Mutations in a minibinder against an oyster C-type lectin domain-containing protein

Target sequence: MNHRQVVLVLLFISWICASTCQPQASSGPCGSWISLSESCFLFSDFTASWGEALAICRAFDANLIAIESSDKNFLLEGYLQNKHPHDSDKSGADYWTGGNDIEKEGSFNWIGSHHPFAFTNWMTGQPDVSEQDCVEIRGISNFKWHDENCNHQHLFICEKPLGGSPEIIG

Starting binder: DRALEVRRRRLRELAVRAVEQSRARNPDFIPPSDAEIDALVDFVMAHAGDPREAEIAFLALLLVWMRRRNRRQ

Predicted complex (target, then binder):
Amino acid sequence: MNHRQVVLVLLFISWICASTCQPQASSGPCGSWISLSESCFLFSDFTASWGEALAICRAFDANLIAIESSDKNFLLEGYLQNKHPHDSDKSGADYWTGGNDIEKEGSFNWIGSHHPFAFTNWMTGQPDVSEQDCVEIRGISNFKWHDENCNHQHLFICEKPLGGSPEIIG
Amino acid sequence: DRALEVRRRRLRELAVRAVEQSRARNPDFIPPSDAEIDALVDFVMAHAGDPREAEIAFLALLLVWMRRRNRRQ
Repeated sequence: MNHRQVVLVLLFISWICASTCQPQASSGPCGSWISLSESCFLFSDFTASWGEALAICRAFDANLIAIESSDKNFLLEGYLQNKHPHDSDKSGADYWTGGNDIEKEGSFNWIGSHHPFAFTNWMTGQPDVSEQDCVEIRGISNFKWHDENCNHQHLFICEKPLGGSPEIIG
Repeated sequence: DRALEVRRRRLRELAVRAVEQSRARNPDFIPPSDAEIDALVDFVMAHAGDPREAEIAFLALLLVWMRRRNRRQ
């Protein structure tokens, strides 16, 4: 979707969603989301294209996950290995991230921050296809990264900061 | 409790309205099944922190499912 379409959809949704919310705080700083490292995560249990996944994350006031450090990657892999403990469980355990090179082929960045990739966890031989502009975590590669066609349907991970604006680095 | 029941009902009302609008525009429109709509409601109720977030997320999910059901083979 382009900027005008996004604005029109958001205005329409806002008009429908009448405004007096009484938020019910759930337990913990991430509520029902998974607390990991310094962020809250939603792990989908259904598949979507990359663009659909991004739109869904943003509807929850979040973005697709950005894996910018080896520490964050290590915690994420530990969670995913626990969620998919057997090799047979890893087939189809492929998760969209915010990683992409849509704006400029070969120049990967994270959709939310637009930071270029520094830390990476590519599967051997990846990235390997120029028309595969979106980055997924692939279960059968023990959660290494793969470039993939953005229109393919995969699970996805949304991320938002812990408690709004936590002081993670200070 | 009662606040959660109201939120569930509101989400289902949004689905009914969206399906009705879509059928008016496309007589061949294929709506999501009741089971699919219930699964979307359950997912949103499990992950949204407030009623406004729930409605926005549900509409986004519903649009994804409606597009899938009506993709040409």

The site on the target, a C-type lectin domain-containing protein from Ostreidae, combined a hydrophobic patch (L42, F46, I56, A59, F60) with the acidic D45, E52 and D61. From binder helix 2, F43 and H47 lay against the patch, while A46 and H47 made backbone hydrogen bonds to target S32 and W33, respectively. Binder helix 3 covered the patch with E53, I56, A57, L61, V64 and W65, and its R68 reached target T47 and E52. All structures and changes in binding were computed, and none was checked by experiment.

Trial 1 introduced I56R and R68Q, for a predicted gain over the start. Binder I56 had only rested against target A59. Arginine kept that contact, hydrogen-bonded to the A59 backbone and formed a salt bridge with target D61. Binder Q68 retained the hydrogen bond to the target T47 backbone and traded a salt bridge with target E52 for hydrogen bonds to E52 and Q153. Binder W65 lost touch with target F46. The new polar contacts probably outweighed the losses, though neither mutation was tested alone. This design became the incumbent.

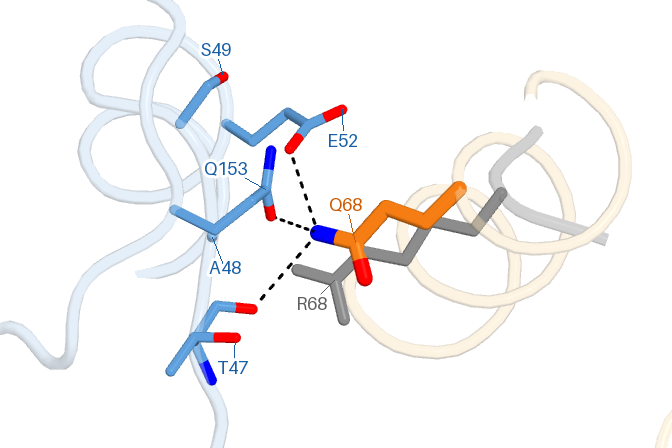
R68Q near target T47, E52 and Q153, with the old side chain gray, the new one orange and target residues blue. Dashes in these pictures mark polar contacts in a single prediction; the text follows the consensus of the predictions, so the two can differ.

Trial 2, V64K with Q68N, was expected to hurt badly. Binder V64 had sat against target E52 and I56, and Q68 had bonded to target T47, E52 and Q153. The variant could not be placed reliably. Lysine may have put charge too near the hydrophobic patch, or asparagine may have been too short to reach glutamine's partners.

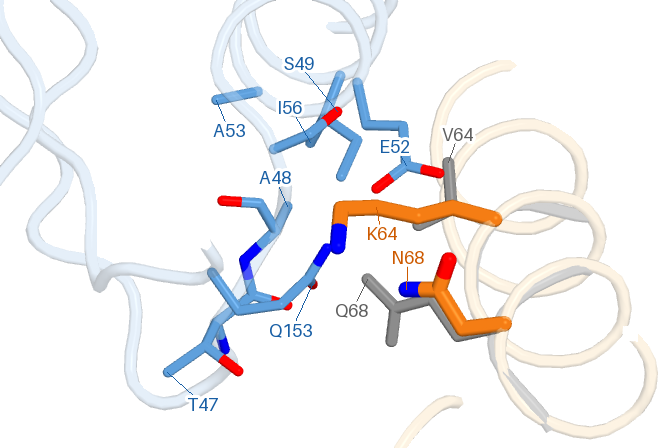
V64K and Q68N laid onto the earlier pose, near target T47, E52, I56 and Q153.

In trial 3, R56K and R71M gave a design inferior to the incumbent by the score. Lysine preserved the packing on target A59 and the salt bridge to D61, but lacked the backbone hydrogen bond that arginine had supplied. Methionine removed a salt bridge between the binder's loop residue R71 and target E52. Either loss could have contributed.

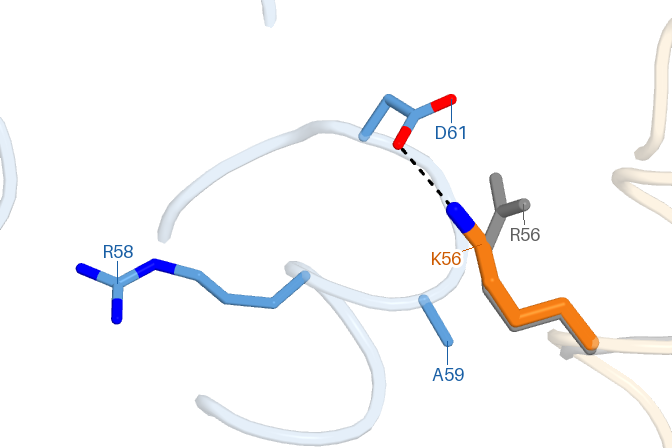
R56K beside target R58, A59 and D61.

Trial 4 combined A60Y and Q68H, a large predicted loss. Binder A60 had only grazed target A59, and with no dependable model of the variant complex, the new contacts were unknown. Tyrosine may not have fitted alanine's space, and histidine may have missed glutamine's hydrogen bonds.

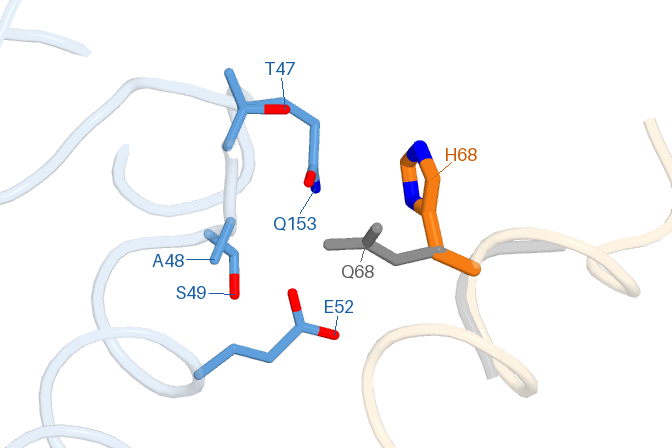
Q68H laid onto the earlier pose, near target T47, E52 and Q153.

With A60L and V64Y, trial 5 was expected to yield a much weaker binder. Both mutations enlarged side chains facing the target helix that carries E52, I56 and A59. No convincing pose emerged, perhaps because the added bulk held the helices apart.

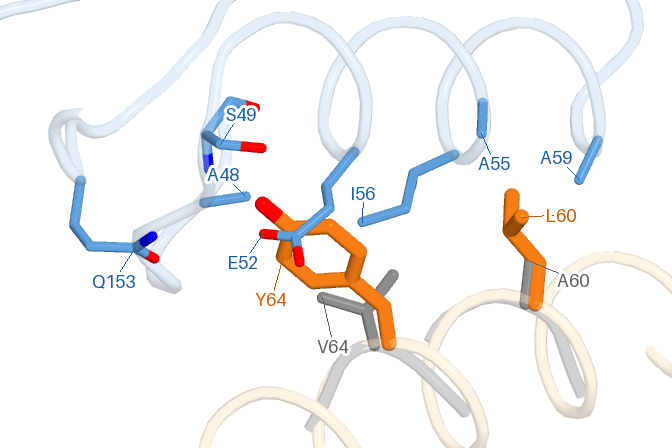
A60L and V64Y laid onto the earlier pose, facing target E52, A55, I56 and A59.

Trial 6 paired E53N with A60Y and was far inferior by the score. Binder E53 had packed against target F60 while lying near the like charge of D61. A neutral asparagine might have eased that repulsion, but the binding mode became uncertain. The tyrosine shared with trial 4 was a plausible cause, although E53N could not be cleared.

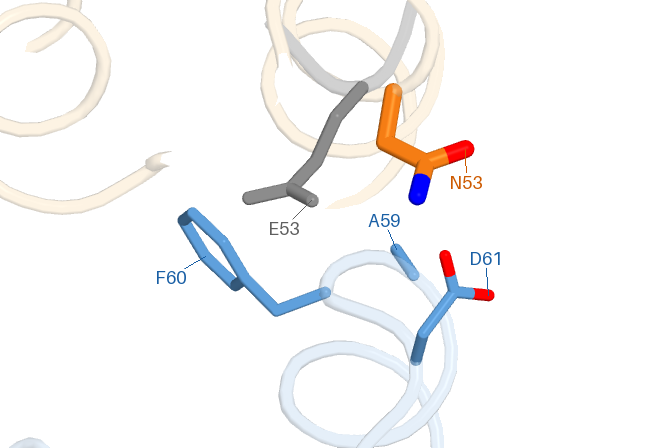
E53N laid onto the earlier pose, beside target A59, F60 and D61.

Trial 7, F43W and R71H, left predicted binding essentially unchanged. Binder F43 had contacted target L42, S44, D45, F46 and F60. Tryptophan kept all but S44 and added a hydrogen bond to D45, while H71 gave up the salt bridge to target E52. The effects may have been small or may have cancelled. The incumbent stayed.

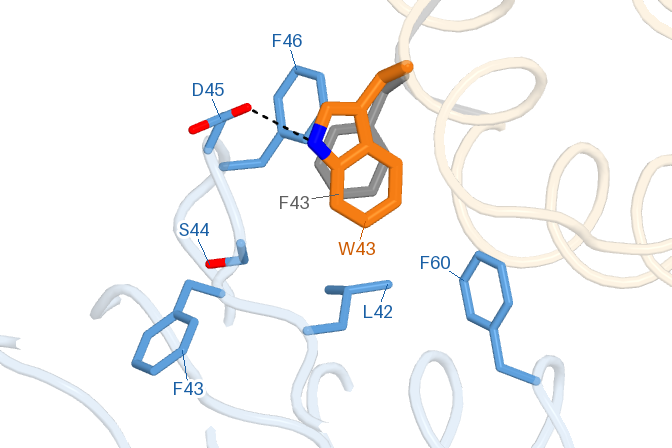
F43W among target L42, D45, F46 and F60.

H47D and A60F, in trial 8, brought a large predicted loss. Binder H47 had lain against target L42 and F60 and made a backbone hydrogen bond to W33. The variant had no trustworthy pose. Aspartate would put a charge on that hydrophobic surface, and phenylalanine might crowd target A59.

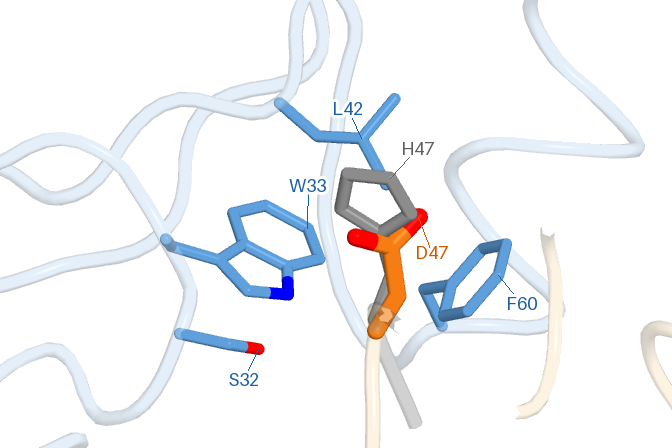
H47D laid onto the earlier pose, near target S32, W33, L42 and F60.

Trial 9 made A46E and L61T, which together were expected to help. Binder E46 kept the hydrogen bond to target S32, a backbone contact that needs no particular side chain. The smaller T61 still packed against target F46 and I56. Elsewhere, binder H47 gained a hydrogen bond to target S32, binder A57 and W65 regained target A59 and F46, respectively, and binder F43 lost target S44 and D45. The helices may have settled more favorably, but the credit could not be divided. Both mutations were carried forward.

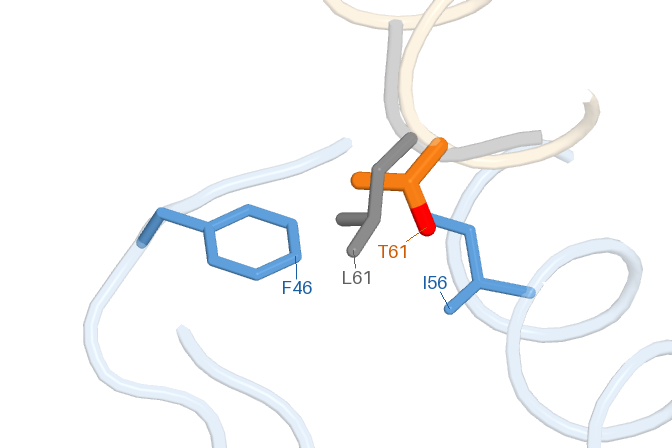
L61T against target F46 and I56.

Trial 10, E46I with A60L, was far inferior to the new incumbent by the score. Binder E46 had held target S32 through the backbone, and A60 had lightly brushed target A55, I56 and A59. The variant's placement was unresolved. Crowding at binder position 60 again seemed likely, though isoleucine at 46 may also have mattered.

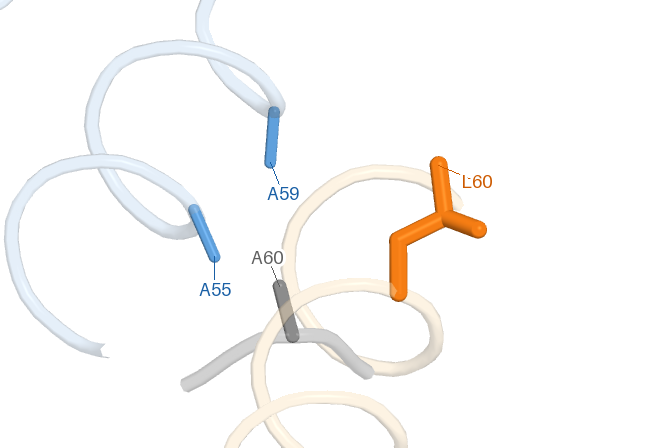
A60L beside target A55 and A59.

In trial 11, F43Y and R71T were expected to hurt severely. Binder F43 had nestled against target L42, F46 and F60, whereas Y43 met target L8 in a shifted pose. T71 had no lasting contact to replace the salt bridge to target E52. Since trial 7 had tolerated both a larger ring and the loss of that bridge, the cost of burying tyrosine's hydroxyl was a possible explanation.

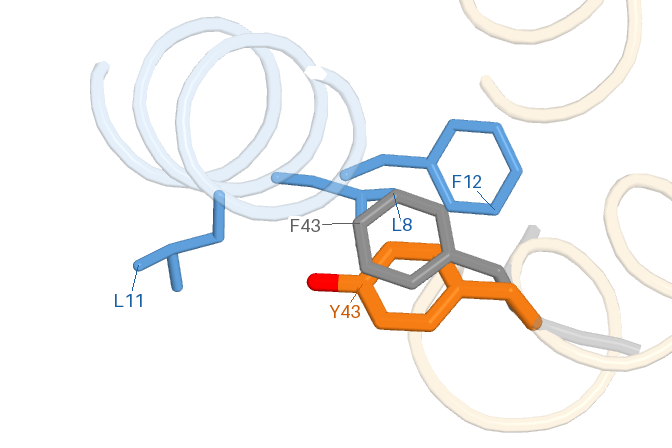
F43Y with the old binder laid onto the new pose, near target L8, L11 and F12.

Trial 12 introduced V6A and L40V and produced a predicted gain. These binder positions, in helices 1 and 2, had no steady contact with the target before or after, and binder H47 lost its hydrogen bond to target S32. The contacts did not explain the result. Both mutations joined the incumbent.

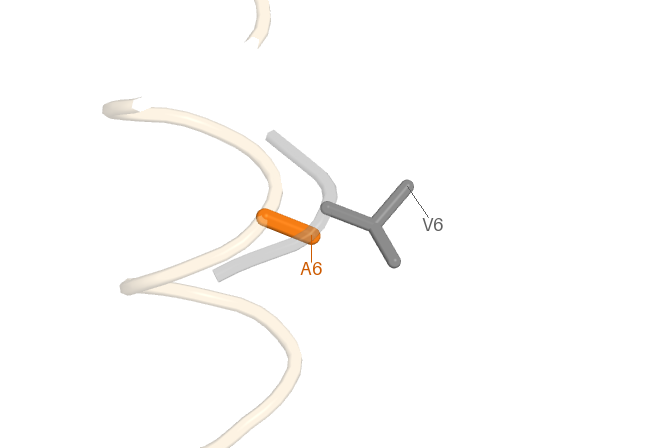
V6A, with no target residue close enough to be drawn.

Trial 13, L4A and H47Y, was expected to give a much weaker binder. Position 4, in binder helix 1, made no steady target contact in either form. Binder H47 had engaged target W33, L42 and F60, but Y47 held none of them. The pose moved, and binder R71 lost its salt bridge to target E52. Tyrosine may have been too long for histidine's place.

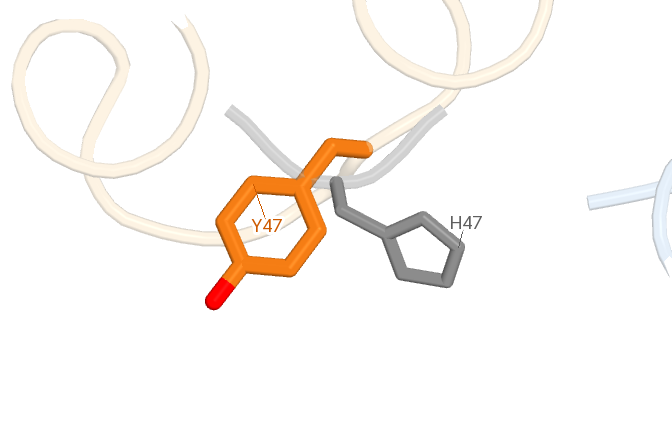
H47Y with the old binder laid onto the new pose and no target residue close enough to be drawn.

Trial 14 combined H47Y with R69I, a large predicted loss. Binder R69 had lacked a stable target partner, and the variant could not be positioned with confidence. Losing the contacts of H47 seemed the likelier cause, as in trial 13, although H47Y was never tested alone.

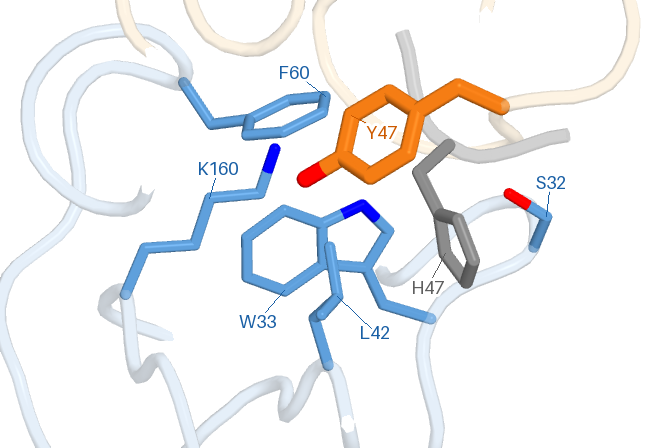
H47Y laid onto the earlier pose, near target S32, W33, L42 and F60.

R67G and Q68G made trial 15 far inferior by the score. Binder R67 had formed a salt bridge with target E52, while Q68 had bonded to the target T47 backbone and leaned on Q153. Neither glycine kept a steady contact, and the pose shifted. Adjacent glycines may also have loosened the end of helix 3.

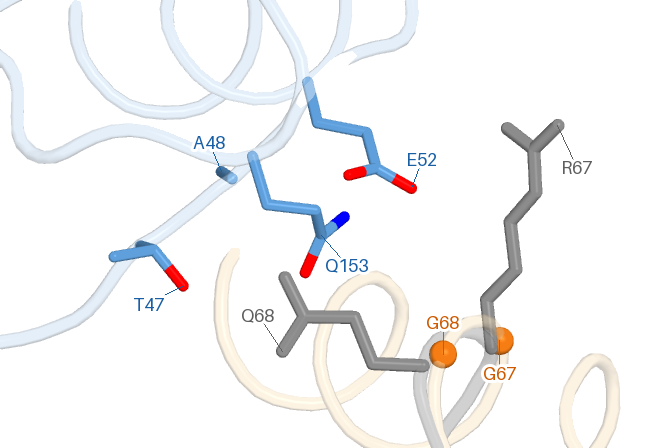
R67G and Q68G near target T47, E52 and Q153.

Trial 16, F43L with E46H, was expected to hurt greatly. Binder F43 had covered target L42, F46 and F60, and E46 had bonded to target S32. No reliable pose was found. Leucine may have covered the patch less well than an aromatic ring, but an effect of the histidine could not be excluded.

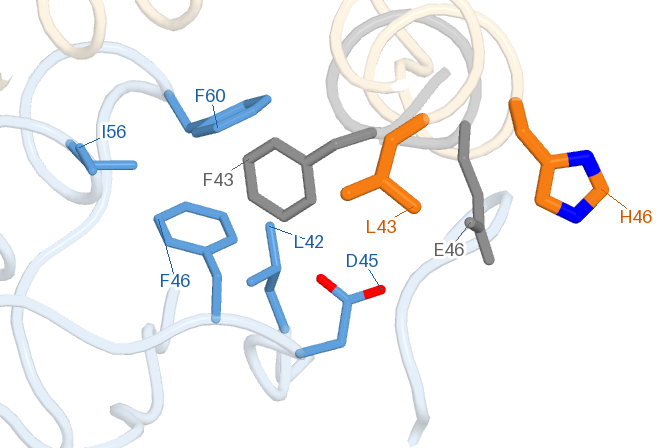
F43L and E46H laid onto the earlier pose, near target L42, D45, F46 and F60.

The best design came from trial 12 and carried V6A, L40V, A46E, I56R, L61T and R68Q. It was expected to be a much stronger binder than the start, and its interface was modelled with confidence.

Final binder: DRALEARRRRLRELAVRAVEQSRARNPDFIPPSDAEIDAVVDFVMEHAGDPREAERAFLATLLVWMRQRNRRQ

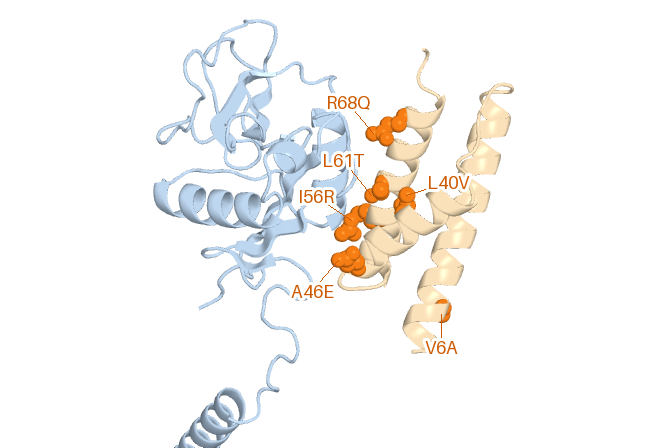
The final complex, with the target pale blue, the binder pale orange and side chains that differ from the start as orange spheres.

The predictions favored a binder that covered target L42, F46 and F60 with phenylalanine at 43 (tryptophan appeared tolerable), histidine at 47 and tryptophan at 65, while positions 46 and 47 made backbone hydrogen bonds to target S32 and W33. Compact binder residues A57, A60, T61 and V64 suited the target helix. Around this core, they favored arginine at binder 56 for target D61 and the A59 backbone, and glutamine at 68 for the target T47 backbone, with binder R67 and R71 pairing with target E52. Changes to avoid, all inferred from paired mutations, were bulk at binder 60, lysine or tyrosine at 64, aspartate or tyrosine at 47, leucine or tyrosine at 43, asparagine or histidine at 68, and glycines at 67 and 68.